# Side-chain swaps in a minibinder against a dodecin domain

The target was a dodecin domain-containing protein from Actinomycetes. Its site ran along the strand residues from Glu59 to Val70, took in Val75 and Tyr78, and extended to a helix bearing Val40, Asp41, Ile44, Arg45 and Ile48.

Target sequence: MMTGVSRPPPDRTQARRQEADMSNHVYRLSEIVGSSPTSVDDAIRTGIAKAAQTVRNIEWFETQQIRGQVVDGGVAHYQVTMKIGFRVED

The binder was a 91-residue miniprotein that met this surface with its first helix, its second and third strands and the adjoining loops.

Starting binder: GKKVRTTTIQVPITKSGSKATEVFDKAFEEAKKIAKEIKKKLKDKNAKVYKKDMYANNPEELRDQPVGNGRLNLGGKSLTFKANVVIEEED

The two are predicted to dock like this:
């Protein structure tokens, strides 16, 4: 079979923008605990969103521990300990 | 006078699934079941048996997540929780 369809060139506009981000960067890790009455995912989203109010350039997170606060035999909150990775500005 | 004795046991519970909340909830329900079975087997029928807390450390391969949509997708992998079950008995 001739797959004679040349694949189009990659979109270079996006690649060019990302080249500027390939500079040597320094990152910090901060440890936070997100909490949510509904889900682990919501605890993560809420924790990152709250951290973002005071921390710029958050780029990744590392989930360290998942636990639950128990009240009356049920899970009152899902609690997620995470480290957030963020780029130090010049 | 009567005295209360407290014993804590740590029970490992392993569950798998695609979503971390689902996996946590499965483990939580199993911990509740274990506490009920322990209570049924105790001679002291006034004993209180309950789970105190439960936690899991995420496997290292799942720790480095891009910020993206802020989700933890397990992809069918398992988590092992440590459930602390507390037994309170009268002496």
């Amino acid at each position: 079979m001739m797959t004679g369809v040349s694949r189009p060139p990659p979109d270079r506009t996006q690649a060019r923008r990302q080249e500027a981000d390939m500079s040597n960067h320094v990152y910090r890790l901060s440890e936070i605990v997100g909490s949510s009455p509904t889900s682990v995912d919501d605890a993560i989203r809420t924790g990152i969103a709250k951290a973002a109010q005071t921390v710029r350039n958050i780029e990744w997170f590392e989930t360290q521990q998942i636990r639950g606060q128990v009240v009356d035999g049920g899970v009152a909150h899902y609690q997620v300990t995470m480290k957030i990775g963020f780029r130090v500005e010049d | 006078g009567k005295k209360v004795r407290t014993t804590t046991i740590q029970v490992p519970i392993t569950k798998s699934g695609s979503k971390a909340t689902e996996v946590f909830d499965k483990a939580f329900e199993e911990a509740k079941k274990i506490a009920k079975e322990i209570k049924k087997k105790l001679k002291d029928k006034n004993a209180k048996v309950y789970k105190k807390d439960m936690y899991a450390n995420n496997p290292e391969e799942l720790r480095d997540q891009p910020v993206g949509n802020g989700r933890l997708n397990l992809g069918g992998k398992s988590l092992t929780f440590k459930a602390n079950v507390v037994i309170e008995e009268e002496d």

All structures and effects on binding were computed rather than measured. Each mutant was compared with the parent sequence, meaning the best design up to that point.

## 1. Asparagine 58 to isoleucine

Swapping asparagine 58 to isoleucine sent predicted affinity sharply up. In a binder loop, Asn58 had made a backbone hydrogen bond with target Gln64. Isoleucine kept that bond and also lay against target Thr63, Gln64, Gln65 and Ile66, while binder Arg63 and Phe81 gained contact with target Thr63 and Ile66, respectively. A branched hydrocarbon probably covered this stretch better than a polar amide. The swap entered the parent sequence.

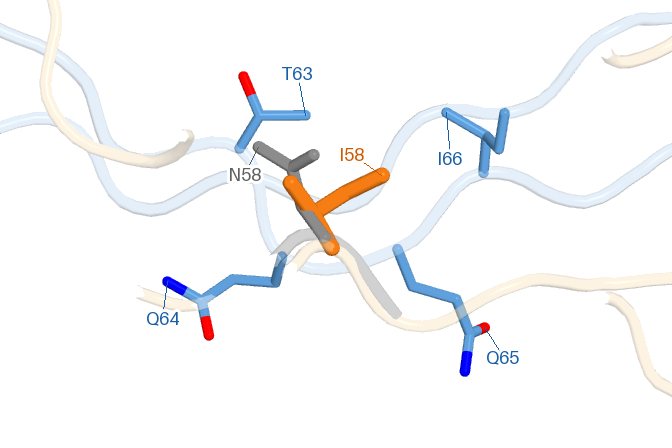
Asparagine 58 to isoleucine, with the old side chain gray, the new one orange and target Thr63, Gln64, Gln65 and Ile66 blue. Each close-up shows one of several predicted models, with close polar atoms joined by dashes; the text counts only contacts that most of the models share.

## 2. Glutamine 65 to phenylalanine, glycine 70 to phenylalanine

When the binder took both glutamine 65 and glycine 70 to phenylalanine, the complex was predicted to form far less readily. Binder Gln65, in the third strand, had paired with target Phe61, and the backbone of loop residue Gly70 had hydrogen-bonded to target Arg45. The mutant could not be placed reliably on the target, leaving the cause uncertain. Neither swap was kept.

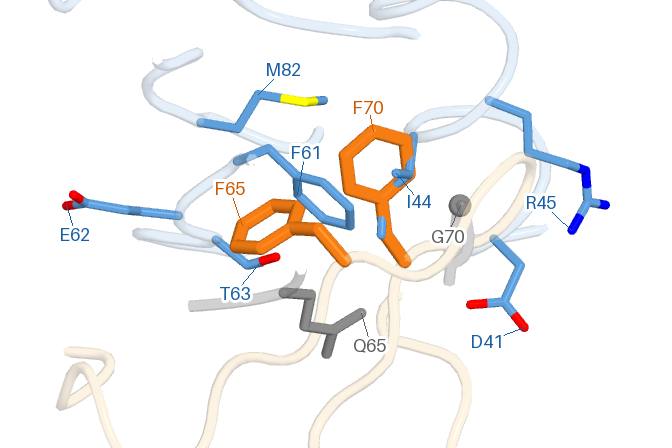
Glutamine 65 and glycine 70 to phenylalanine, overlaid on the earlier pose near target Asp41, Ile44, Arg45 and Phe61.

## 3. Phenylalanine 24 to tyrosine, aspartate 53 to tyrosine

With phenylalanine 24 and aspartate 53 both changed to tyrosine, modelled affinity fell. In the binder's first helix, Tyr24 kept the old ring's contacts and added a hydrogen bond to the backbone of target Gly68. In the second strand, Tyr53 forfeited a salt bridge to target Arg67, and neighbouring Met54 lost its backbone bond to target Gly68. Disturbed strand pairing may have outweighed the new bond, and both swaps were dropped.

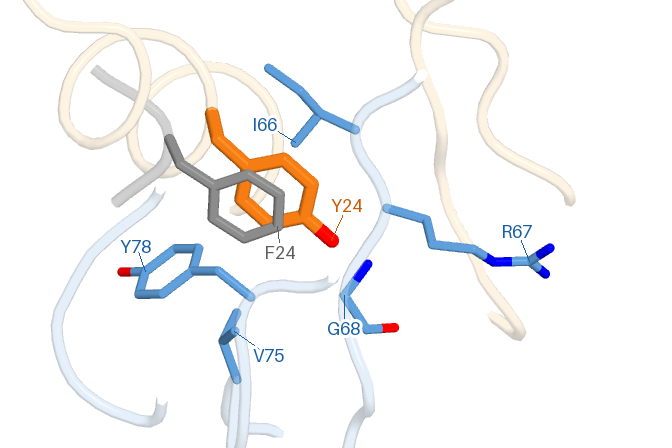
Phenylalanine 24 to tyrosine among target Ile66, Arg67, Gly68, Val75 and Tyr78.

## 4. Glutamine 65 to phenylalanine

In the mutant carrying only glutamine 65 to phenylalanine, predicted recognition was poorer than in the parent sequence. Both residues paired with the backbone of target Phe61 and rested against it. Binder Leu72 lost contact with target Thr63, but the contacts offered no clear explanation. The parent sequence stood.

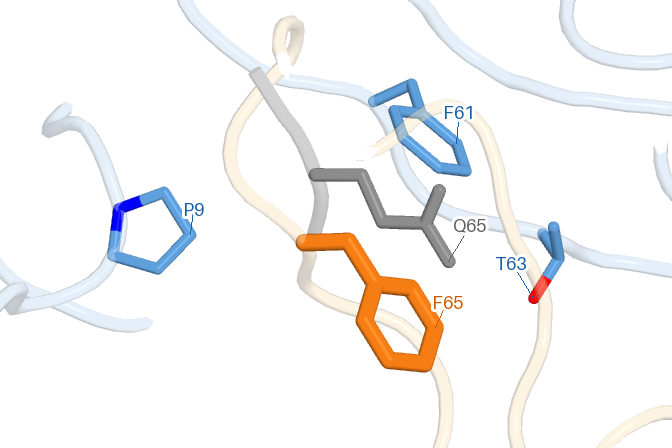
Glutamine 65 to phenylalanine beside target Pro9, Phe61 and Thr63.

## 5. Methionine 54 to glutamine, leucine 72 to alanine

Grafting methionine 54 to glutamine and leucine 72 to alanine onto the parent sequence greatly loosened its predicted grip. Binder Met54 had paired with target Gly68, while loop residue Leu72 had covered target Val40 and Thr63 and bonded through its backbone to Asp41. Shortening the leucine may have removed useful nonpolar surface, but the swaps came together and no dependable complex emerged. Both were discarded.

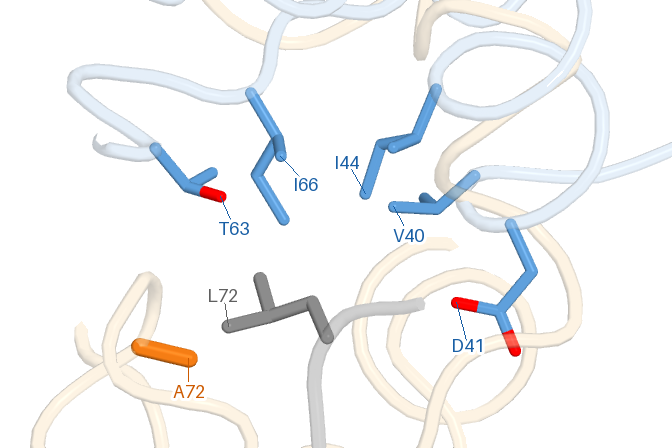
Leucine 72 to alanine, overlaid on the earlier pose near target Val40, Asp41, Ile44 and Thr63.

## 6. Glutamine 65 to tryptophan

The binder was modified by swapping glutamine 65 to tryptophan, and its computed affinity held steady. The contacts with target Phe61 persisted. Binder Leu62 gained a backbone hydrogen bond to target Thr63, perhaps offsetting the packing lost by binder Arg63 and Leu72. Bulk alone therefore seemed unlikely to explain the phenylalanine result. Gln65 was retained.

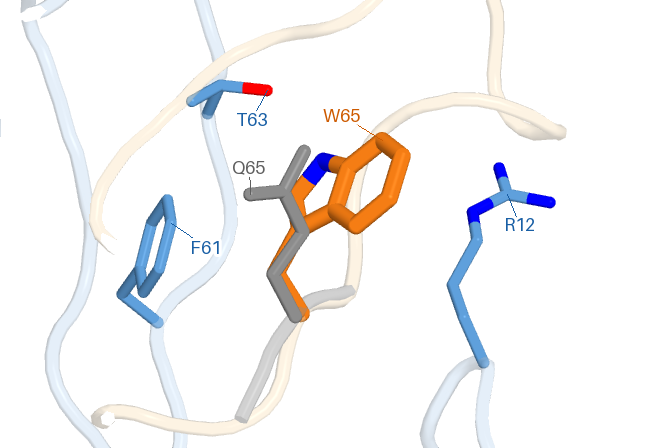
Glutamine 65 to tryptophan beside target Arg12, Phe61 and Thr63.

## 7. Aspartate 64 to arginine

For aspartate 64 to arginine, predicted affinity went up. In the binder's third strand, Asp64 had only grazed target Phe61 and Glu62, whereas arginine lay against Trp60 and Glu62. Its longer reach, and the removal of a negative charge near a glutamate, probably helped, although no salt bridge appeared. Binder Ile58 lost contact with target Gln65. Arg64 joined the parent sequence.

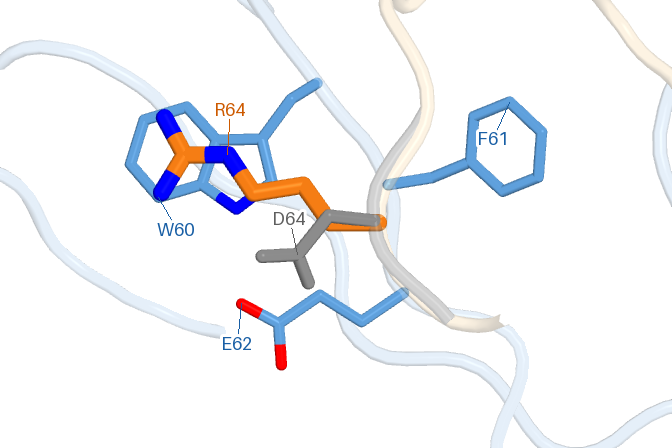
Aspartate 64 to arginine beside target Trp60, Phe61 and Glu62.

## 8. Lysine 51 to glycine, arginine 64 to asparagine

After the swaps of lysine 51 to glycine and arginine 64 to asparagine, the complex was expected to form less readily. Binder position 51, in the second strand, remained at the fringe of target Val70. Asn64 still met target Glu62 but no longer reached Trp60. That loss or glycine's flexibility within a strand could have been responsible, and neither swap was kept.

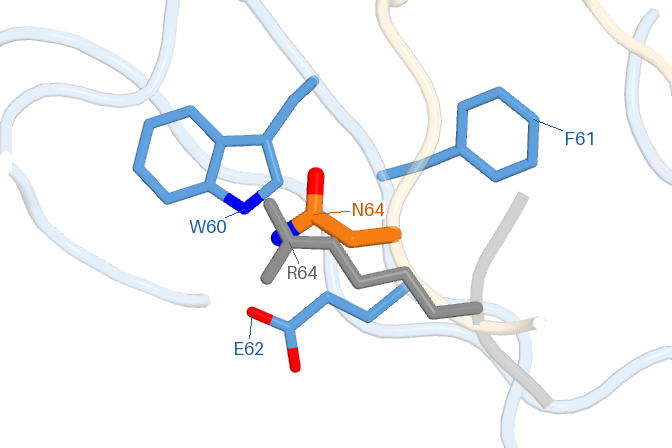
Arginine 64 to asparagine beside target Trp60, Phe61 and Glu62.

## 9. Arginine 71 to lysine

With arginine 71 to lysine introduced, predicted affinity was about the same. Either long, positive side chain in this binder loop rested against target Asp41, suggesting that the guanidinium group was dispensable. Binder Phe28 lost contact with target Gly73 at no evident cost. Arg71 stayed.

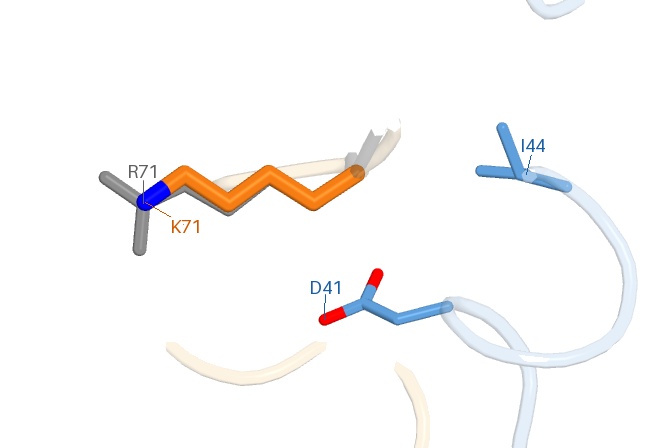
Arginine 71 to lysine near target Asp41 and Ile44.

## 10. Isoleucine 58 to histidine, arginine 63 to tryptophan

In the mutant combining isoleucine 58 to histidine with arginine 63 to tryptophan, modelled recognition was far poorer. Binder His58 kept the backbone bond to target Gln64 but lost the packing on Thr63, Gln64 and Ile66. Binder Trp63, also in a loop, touched only target Glu62, giving up hydrogen bonds to Thr63 and Gln64. Either set of losses could have mattered, and both swaps were dropped.

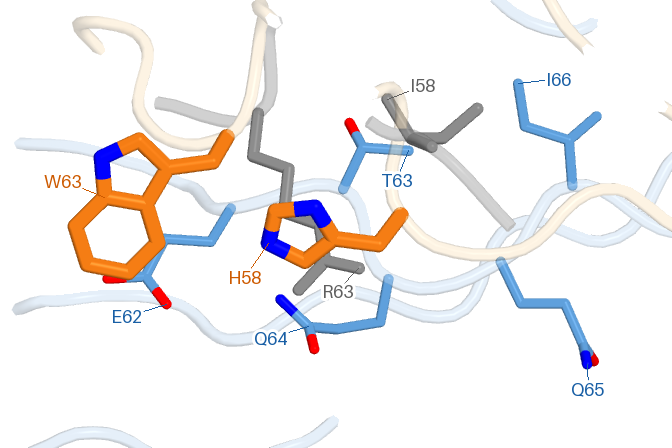
Isoleucine 58 to histidine and arginine 63 to tryptophan along target Glu62 through Ile66.

## 11. Glycine 70 to phenylalanine, leucine 72 to isoleucine

Adding glycine 70 to phenylalanine and leucine 72 to isoleucine loosened the predicted grip of the parent sequence. Where glycine had scarcely reached, binder Phe70 covered target Ile44, Arg45 and Ile48, but binder Val67 lost contact with Ile48. Binder Ile72 traded target Val40 for Ile44 and lost the backbone bond to Asp41. The new packing apparently came at the expense of the loop's existing fit, and the mutant was set aside.

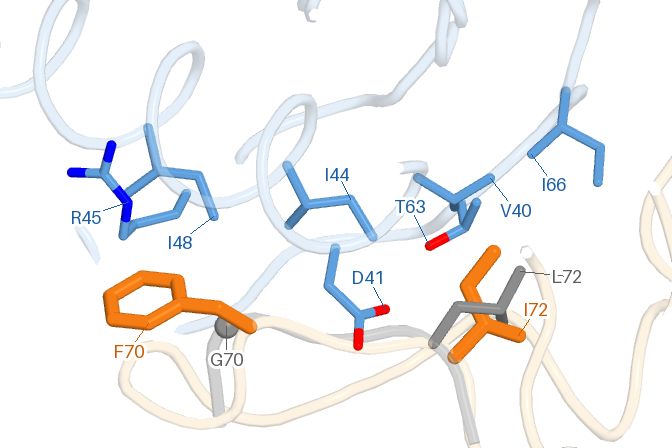
Glycine 70 to phenylalanine and leucine 72 to isoleucine near target Val40, Asp41, Ile44, Arg45 and Ile48.

## 12. Glutamine 65 to phenylalanine, arginine 71 to serine

For glutamine 65 to phenylalanine with arginine 71 to serine, computed affinity fell. The new residues still met target Phe61 and Asp41, respectively. Binder Leu72, however, lost target Val40 and Thr63, and binder Arg63 exchanged packing on Thr63 for a backbone hydrogen bond. Phe65 had been unfavorable alone, so the serine was not necessarily at fault. Neither was kept.

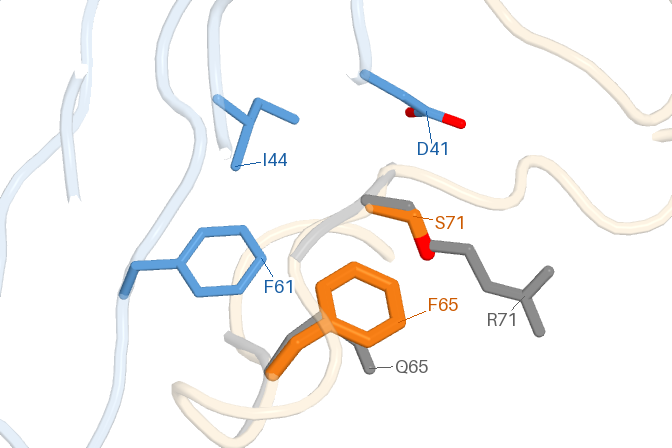
Glutamine 65 to phenylalanine and arginine 71 to serine near target Asp41, Ile44 and Phe61.

## 13. Phenylalanine 28 to leucine, lysine 51 to isoleucine

Swapping phenylalanine 28 to leucine and lysine 51 to isoleucine moved predicted affinity up. In the binder's first helix, Leu28 kept target Val70 but relinquished Gly73, Gly74 and Val75. Binder Ile51 settled against Val70, which lysine had only brushed. Binder Lys52 gained a backbone bond to that valine, and binder Lys32 bonded to the backbone of target Gly73. A snugger aliphatic fit may have extended the strand pairing, though neither swap was tested alone. Both entered the parent sequence.

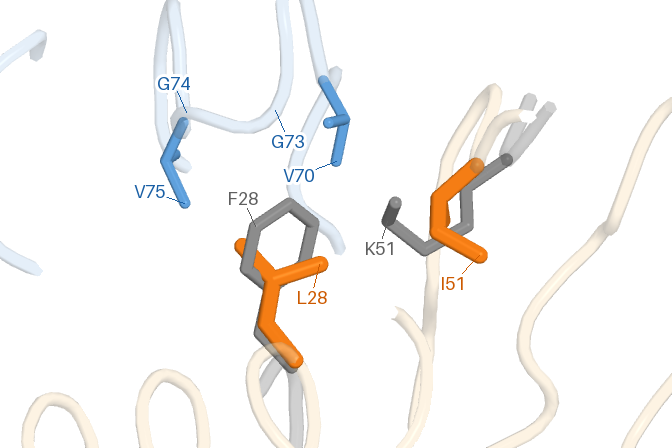
Phenylalanine 28 to leucine and lysine 51 to isoleucine around target Val70, Gly73, Gly74 and Val75.

## 14. Lysine 32 to asparagine, isoleucine 51 to leucine

When the binder took lysine 32 to asparagine and isoleucine 51 to leucine, the complex was predicted to form about as readily. Asn32 preserved the hydrogen bond to target Gly73, Leu51 still covered target Val70, and binder Leu28 gained contact with target Gly74. The replacements seemed to fill the same roles, and the parent sequence stood.

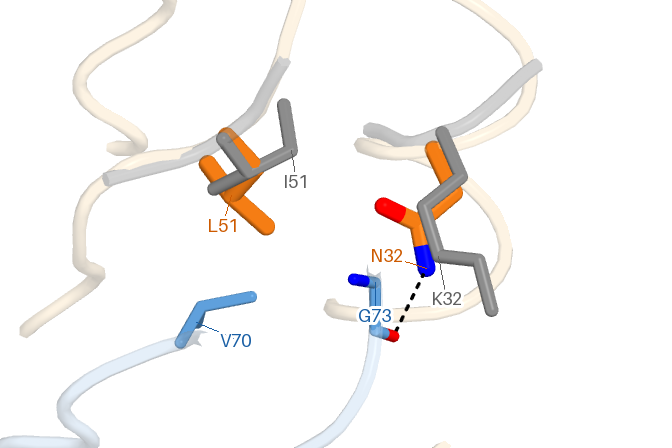
Lysine 32 to asparagine and isoleucine 51 to leucine near target Val70 and Gly73.

## 15. Alanine 56 to glycine

With alanine 56 to glycine introduced, modelled affinity held steady. This residue of the binder's second strand paired with target Ile66 through its backbone, which glycine could also do. Binder Leu72 lost contact with target Val40 without apparent penalty. Ala56 stayed.

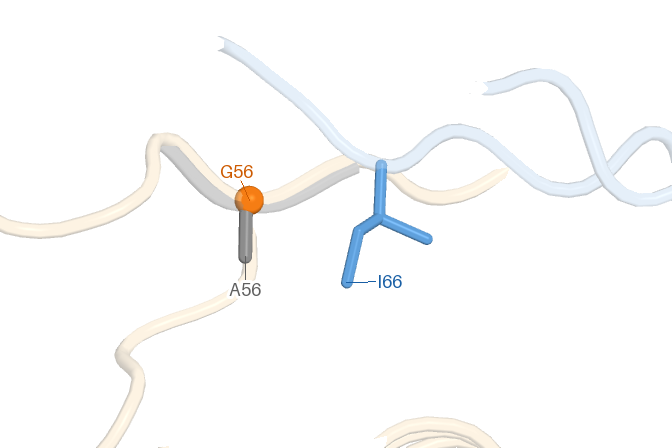
Alanine 56 to glycine opposite target Ile66.

## 16. Arginine 63 to glutamine

In the arginine 63 to glutamine mutant, predicted recognition roughly equalled that of the parent sequence. Glutamine kept the packing on target Glu62 and Thr63 and the backbone bond to Thr63, and also touched Gln64. Binder Ile58 regained target Gln65. The positive charge thus appeared unnecessary, but the swap was not carried forward.

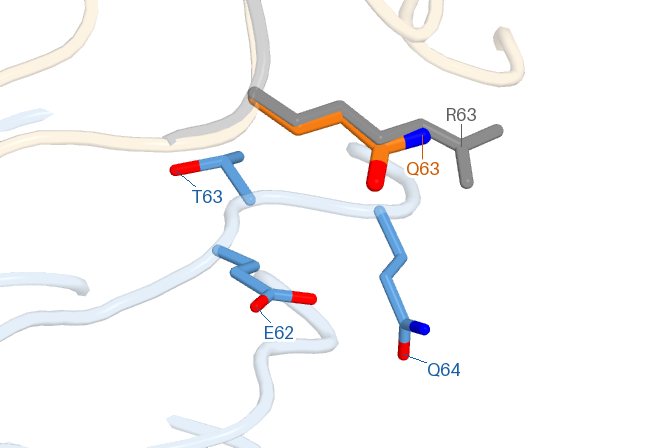
Arginine 63 to glutamine beside target Glu62, Thr63 and Gln64.

## 17. Aspartate 53 to asparagine, glutamine 65 to serine

Grafting aspartate 53 to asparagine and glutamine 65 to serine onto the parent sequence left its predicted grip essentially unchanged. Binder Asn53 lost the salt bridge to target Arg67 but stayed against Gln69, and binder Ser65 maintained the contacts with target Phe61. The bridge seemed dispensable, unless a new hydrogen bond from binder Arg63 to target Gln64 compensated. Neither swap was adopted.

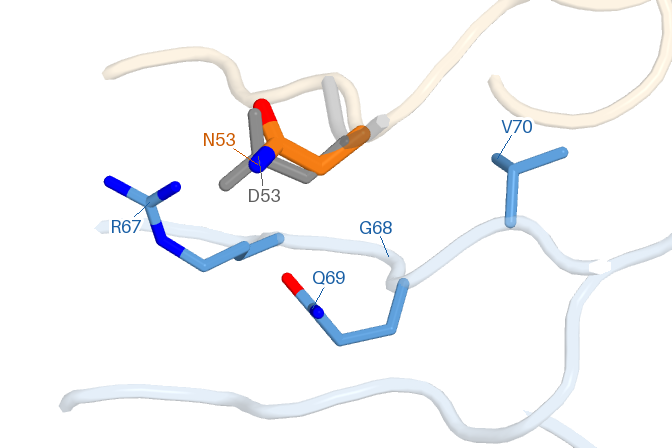
Aspartate 53 to asparagine beside target Arg67, Gly68, Gln69 and Val70.

## 18. Alanine 56 to leucine

The binder was altered by swapping alanine 56 to leucine, and its computed affinity held steady. Leucine kept the backbone bond to target Ile66 and added side-chain contact, while binder Phe81 lost its own contact with Ile66. One nonpolar group may simply have replaced another. Ala56 was retained.

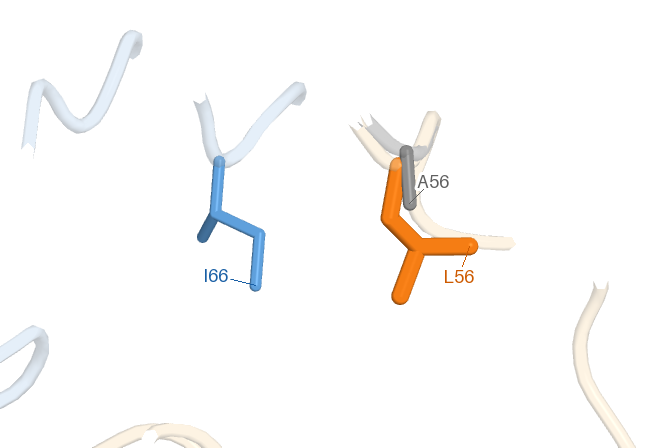
Alanine 56 to leucine opposite target Ile66.

## What the target wanted from a binder

The best design was mutant 13, which carried Leu28, Ile51, Ile58 and Arg64 and was predicted to bind far better than the starting binder.

Final binder: GKKVRTTTIQVPITKSGSKATEVFDKALEEAKKIAKEIKKKLKDKNAKVYIKDMYANIPEELRRQPVGNGRLNLGGKSLTFKANVVIEEED

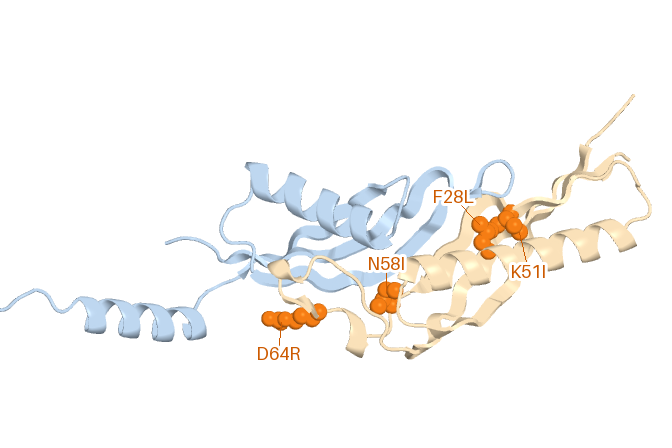
The final complex, with the target pale blue, the binder pale orange and side chains that differ from the start as orange spheres.

The predictions favored backbone pairing along target Glu59 through Val70, supplied by binder positions 52, 54, 56, 58, 63, 65 and 67. On that framework, the clearest preferences were for nonpolar isoleucine at 58, against target Thr63 and Ile66, and long, positive arginine at 64, against target Trp60 and Glu62. Aliphatic side chains at binder positions 28 and 51 were favored as a pair around target Val70. The best design also kept aromatic Phe24 against target Ile66, Val75 and Tyr78, and Gly70 and Leu72 beside the target helix.

The predictions tolerated glycine or leucine at binder position 56, glutamine at 63, and similar polar replacements at 32, 53 and 71. They disfavored phenylalanine at 65, although tryptophan and serine were accommodated. They also went against paired swaps that broke backbone bonds, stripped packing from positions 58 and 63, shortened 64 while placing glycine at 51, or altered Gly70 or Leu72.